# Antibody Fv variants against an HTH cro/C1-type domain-containing protein

The target is an HTH cro/C1-type domain-containing protein.

Target sequence: MISYKKLWHVLLDKDLKKKDLIMLAGVSSYTISKLNRGDNVTTDVLQRICKGLDCDLSDIMELVPDEDESTARD

Starting Fv, with heavy (HC) and light (LC) chains each numbered sequentially: VH: EVQLVQSGAEVKKPGESLKISCKGSGYIFTDGIIGWVRQMPGKGLEWMGMINIRLGIVYYSEKFKVQVTISADKSISTAYLQWSSLKASDTAMYYCARGRVKWAQILFYWGQGTLVTVSS VL: DIVMTQTPLSLSVTPGQPASISCRSSQSLLDDDGDNNLHWYLQKPGQSPQLLIYEASNRFSGVPDRFSGSGSGTDFTLKISRVEAEDVGVYYCMQTIQLPFTFGQGTKVEIK

Predicted complex (target, then binder):
């Protein structure tokens, strides 16, 4: 599954709020809600976020283990 | 030092076109947003719209969307406000102002203003 | 559009006395991050507007500490603890919680 947790860390590191993406990346508040839920967004949205934050795709997203896989280890 | 320097005062007739400018310096121009604010004679401030310089995306107030065009030229660190056909009701002071990367919607720094007079 | 209503529209103050300006919005300006998207500007005679207070209560760099902002949601106040001659001008509140951004009508502050 895809996680956008890294995106939120990039925002924190830059002392930015999620709402700042609206103006910096040209995204709607609805798109912010989709990212919070981990729902799919278009690659165009991801490109605008990266351009707005001056970063790369690998800085804002990653593949994470499925739920059952992550709970199997300790 | 952050500076926004606007083009000089204009005296125009109804129906003429006009493009006024706002040149930014003292910061990375593509890291900011430039907004435009109108002040009619003796009146308050009105937000017209803004441009995200890095993306080239423009946000207009609906009141101004068909009346003006907001644009920028990154190569010379300049934003523009443009009319294709001026009306006497466009007589006003026009300010450009900028946000930062953080709080991009807050107008931290303002240009000196450009007075536009449209009369017969 | 969010309507921003300032009161009073005009204020005449003896130097050294306090001043208080109210700004009321037609909708809450408090966002999901817990921030109030309300900002105060001063336009001195013949000058461009300048930022005084951002996000309801934060003084911008170089703004004297006699200026303070307070409030949340729909009701906001700008206070000047001791008005000086250089404080004359028109004060505006502005909301940035949603497009289009809107200003209050302005409050003219004069010295009497």

All structures and binding outcomes here are computed predictions, with no affinity measurements behind them.

## 1. HC I33->L

HC I33->L, in CDR-H1, is predicted to be helpful. Both side chains rest against target M23, so the contacts show no clear difference, though leucine's shape may suit the methionine better. This mutant becomes the running best.

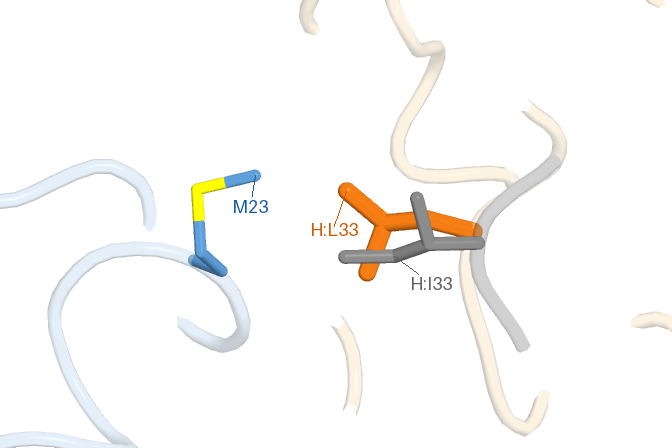
HC I33->L beside target M23, with the old side chain gray, the new one orange and the target blue. In every panel, a dashed line is a polar contact in that particular model; the text follows the consensus of the predictions, so the two can differ.

## 2. HC R54->D and LC D33->Y

Predicted binding is weaker with HC R54->D and LC D33->Y, and neither is kept. In CDR-H2, arginine grazes target K51, G52 and D54, while aspartate only brushes K51. In CDR-L1, tyrosine lies against target K18 and K19 instead of K17. Removing an acid from these lysines, or adding one near target D54, could explain the loss.

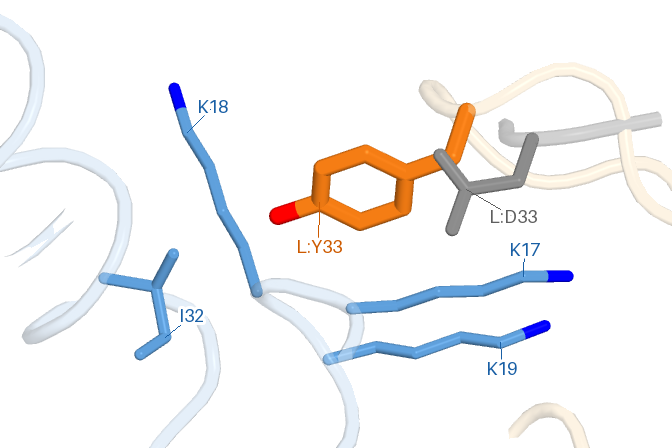
LC D33->Y with target K17, K18, K19 and I32.

## 3. HC R54->K and LC D33->E

The mutant with HC R54->K and LC D33->E comes out ahead in the prediction and becomes the running best. HC K54 forms a salt bridge with target D54, and LC E33 keeps the contact with target K17 while adding a hydrogen bond to the K18 backbone. The charges are unchanged, so reach and geometry probably matter, at either position or both.

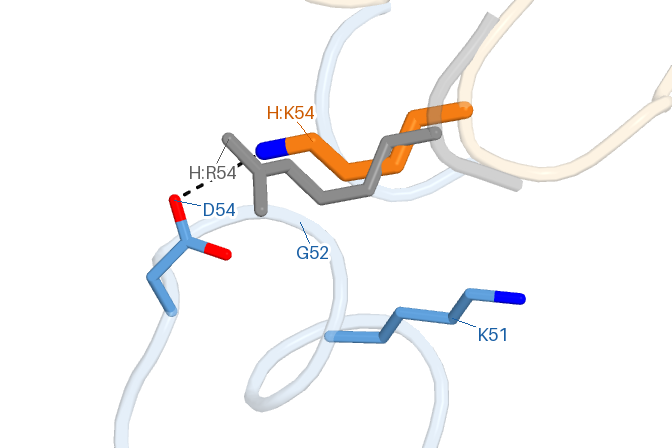
HC R54->K with target K51, G52 and D54.

## 4. HC L33->I and LC E55->R

Combining HC L33->I with LC E55->R is predicted to be harmful, so the running best stands. Isoleucine still touches target M23 but undoes the favorable replacement of mutant 1. In CDR-L2, arginine gives up the glutamate's salt bridge to target K19 and puts positive charge near target K17. LC N37 also loses its hydrogen bond to target K19. New HC contacts elsewhere apparently do not compensate.

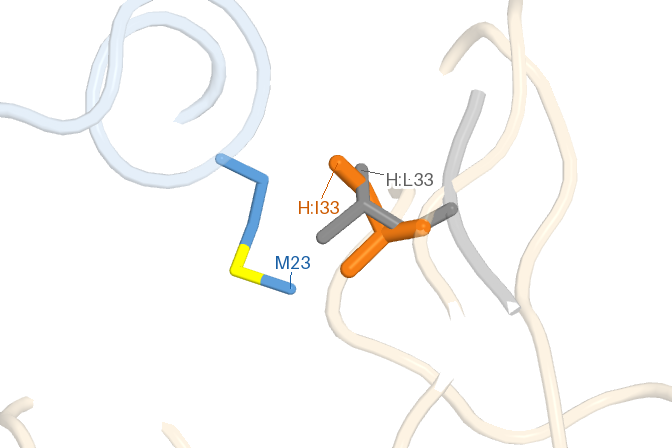
HC L33->I beside target M23.

## 5. HC V101->I and LC E55->R

HC V101->I with LC E55->R comes out behind in the prediction and is set aside. In CDR-H3, isoleucine sits more firmly on target L24 than valine does. LC R55 has no lasting target contact, and although LC E33 now pairs with target K19, the links from LC E55 and N37 are gone. LC E55->R, shared with mutant 4, is the likelier cause, but it is not tested alone.

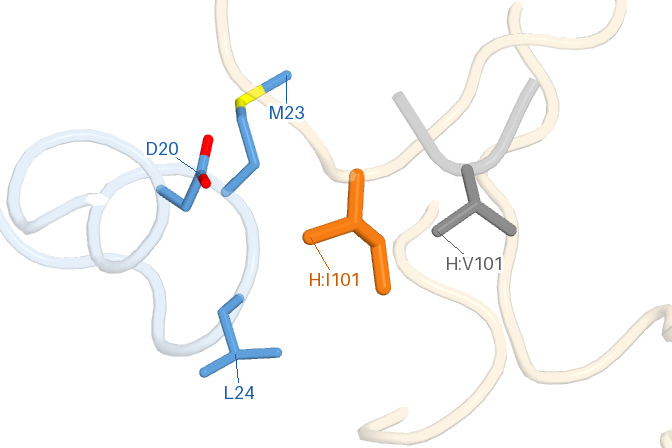
HC V101->I with target D20, M23 and L24, the old binder superimposed on the new pose.

## 6. HC N52->I

Predicted binding is much weaker after HC N52->I, so asparagine stays. This CDR-H2 residue hydrogen-bonds to the backbone of target M23 and L24, whereas isoleucine offers only nonpolar contact with L24. The size of the loss suggests that these hydrogen bonds anchor the loop.

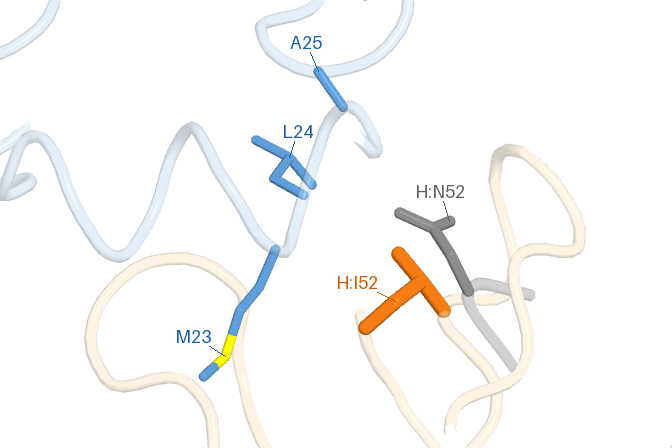
HC N52->I with target M23, L24 and A25.

## 7. LC D35->A and LC E55->V

Together, LC D35->A and LC E55->V are predicted to be harmful and are dropped. LC D35, in CDR-L1, forms salt bridges with target K17 and K19, and LC E55 pairs with K19. Neither nonpolar replacement holds on to the target, which points to lost charge pairing.

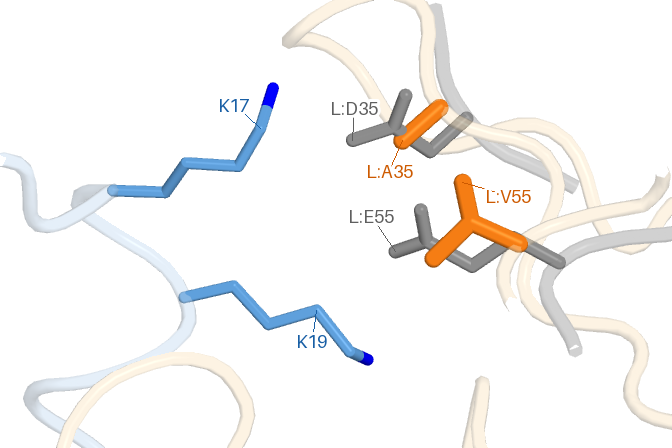
LC D35->A and LC E55->V with target K17 and K19.

## 8. HC I53->P and HC G99->T

With HC I53->P and HC G99->T, predicted binding is stronger, and both enter the running best. Neither position has a persistent target contact before or after. Nearby, however, HC V101 settles onto target L24, and HC A104 onto target D20 and M23. Proline in CDR-H2 and threonine in CDR-H3 both restrict the backbone, so either may favor a better-fitting loop shape.

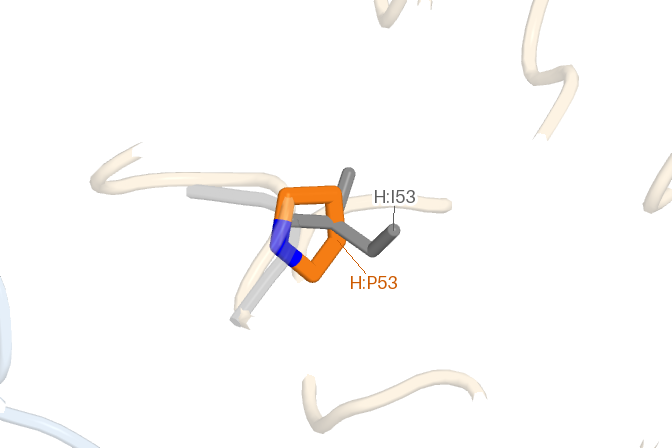
HC I53->P, with no target residue near enough to draw.

## 9. HC A104->D and LC F101->Y

The pair HC A104->D and LC F101->Y comes out far behind in the prediction and is not kept. HC A104, in CDR-H3, nestles against target D20, M23 and L24, with a hydrogen bond from its backbone to D20. Aspartate only skims D20, whose negative charge may repel it. In CDR-L3, tyrosine loses the phenylalanine's faint contact with target M23. The HC replacement disturbs more, though the effects are not separated.

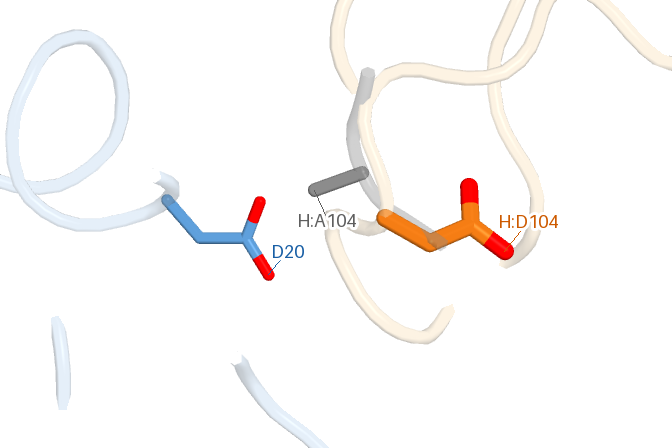
HC A104->D beside target D20, the old binder superimposed on the new pose.

## 10. HC K102->T

On its own, HC K102->T is predicted to be harmful, and lysine stays. This CDR-H3 lysine lies along target D15 and forms a salt bridge with it. The shorter, neutral threonine hydrogen-bonds to that residue's backbone instead, apparently a poor exchange.

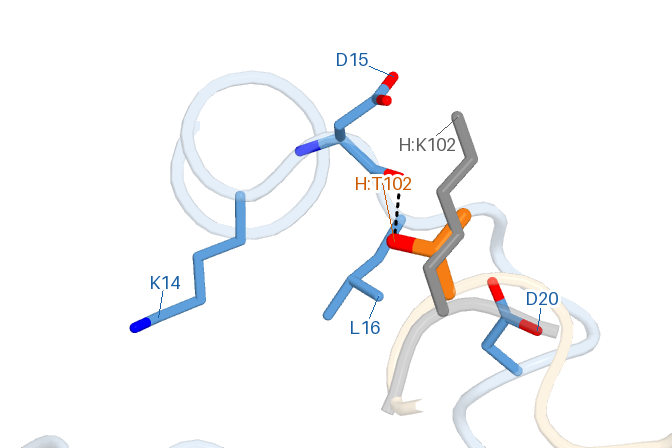
HC K102->T with target K14, D15, L16 and D20.

## 11. HC V101->R and LC E33->D

HC V101->R with LC E33->D is predicted to be harmless but brings no clear gain, so the running best is unchanged. Arginine still touches target L24, hydrogen-bonds to the G52 backbone and pairs with D54, but it leaves target L16 and approaches the positive K14. The shorter LC D33 keeps target K17 but loses the hydrogen bonds to the K18 and K19 backbone. Gains and losses may cancel.

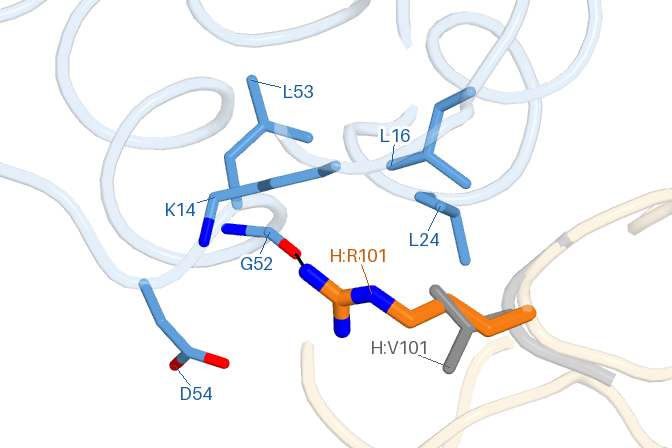
HC V101->R with target K14, L16, L24, G52, L53 and D54.

## 12. HC A104->R

HC A104->R makes predicted binding much weaker, and alanine is retained. Arginine still meets target M23 and L24, but the backbone hydrogen bond to target D20 disappears, and HC V101 comes away from target L16 and L24. Since mutant 9 also fares badly with the opposite charge here, the site probably needs a small, neutral side chain.

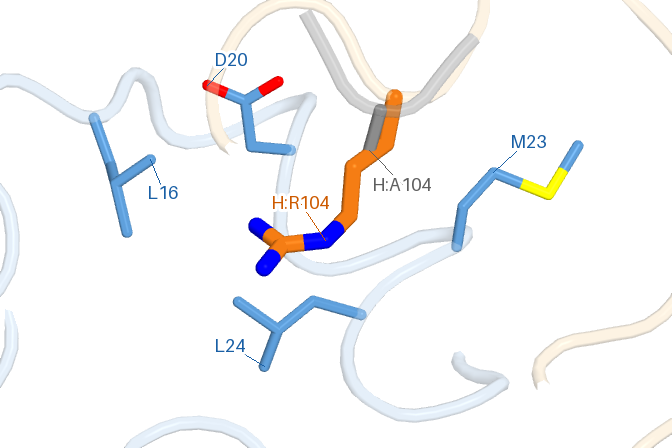
HC A104->R with target L16, D20, M23 and L24.

## 13. LC D35->N and LC E55->H

The mutant carrying LC D35->N and LC E55->H falls far behind in the prediction and is discarded. These positions lose their salt bridges to target K17 and K19, although HC W103 gains contact with K17. Read with mutant 7, this suggests that the site needs negative charge and that polarity alone is insufficient. The contacts do not explain why this loss is larger.

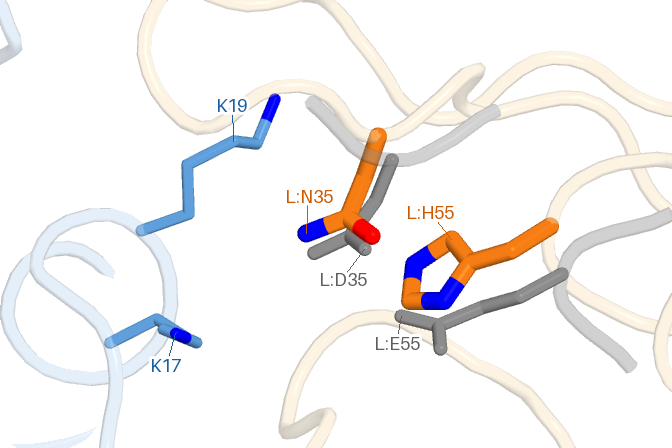
LC D35->N and LC E55->H with target K17 and K19.

## 14. HC L55->T and HC K102->Y

HC L55->T plus HC K102->Y is predicted to be very harmful, and neither goes forward. In CDR-H2, threonine keeps the leucine's contact with target K51 but not A25. Tyrosine rests on target D15 and L16 without the lysine's salt bridge. HC N52 also loses its hydrogen bond to target M23, and HC K54 its pairing with target D54. Mutant 10 suggests that losing HC K102 contributes, and a disturbed CDR-H2 may add to the cost.

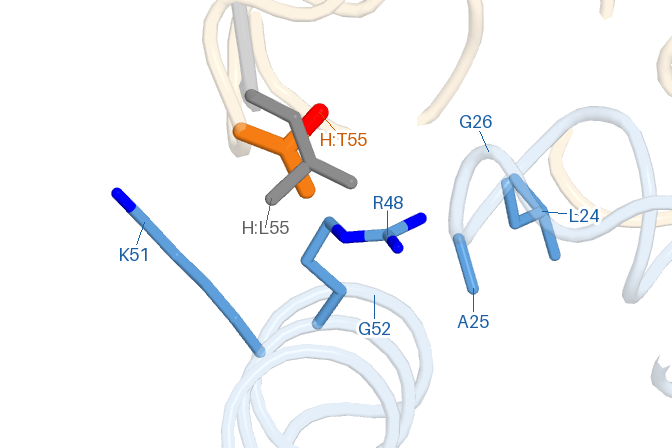
HC L55->T with target L24, A25, G26, R48, K51 and G52.

## 15. HC V101->F and HC W103->G

Predicted binding is stronger with HC V101->F and HC W103->G, and both join the running best. Phenylalanine keeps the contacts with target L16 and L24 and extends to K14. Glycine preserves the hydrogen bond to target D20, which comes from the binder's backbone and needs no side chain. Wider nonpolar coverage, less bulk in CDR-H3, or both may outweigh the loss of the LC N37 hydrogen bond to target K19 and the approach of HC D31 to the like-charged target D54.

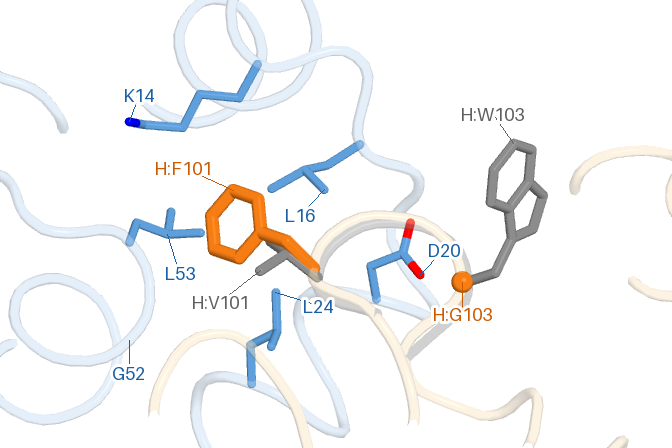
HC V101->F and HC W103->G with target K14, L16, D20, L24, G52 and L53.

## The overall best and what the predictions favor

Mutant 15 is the overall best, far ahead of the start in the prediction and with a confidently modelled interface. It carries HC I33->L, I53->P, R54->K, G99->T, V101->F and W103->G, together with LC D33->E.

Final Fv: VH: EVQLVQSGAEVKKPGESLKISCKGSGYIFTDGLIGWVRQMPGKGLEWMGMINPKLGIVYYSEKFKVQVTISADKSISTAYLQWSSLKASDTAMYYCARTRFKGAQILFYWGQGTLVTVSS VL: DIVMTQTPLSLSVTPGQPASISCRSSQSLLDDEGDNNLHWYLQKPGQSPQLLIYEASNRFSGVPDRFSGSGSGTDFTLKISRVEAEDVGVYYCMQTIQLPFTFGQGTKVEIK

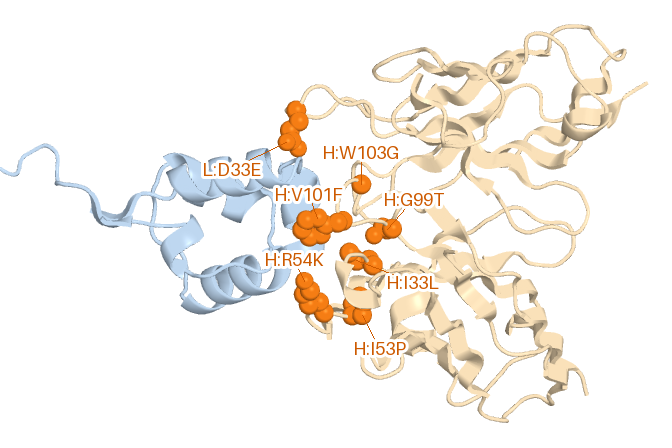
The whole final complex, with the target pale blue, the binder pale orange and side chains that differ from the start as orange spheres.

Around target L16, M23, L24 and A25, the predictions favor nonpolar side chains: leucine at HC 33 and HC 55, phenylalanine at HC 101 and a small alanine at HC 104. They also favor hydrogen bonds from HC N52 to the target backbone, and from the backbone of HC 103 and 104 to target D20. HC F101 and G103 are supported only as a pair, as are the noncontacting HC P53 and T99.

Beyond this patch, they favor complementary charges: acids at LC 31, 33, 35 and 55 facing target K17 to K19, and lysines at HC 54 and HC 102 facing target D54 and D15, respectively. The changes to avoid, by these predictions, are a nonpolar replacement for HC N52, a larger or charged residue at HC 104, loss of the HC 102 lysine, and neutralizing or reversing the LC acids that face the target's lysines.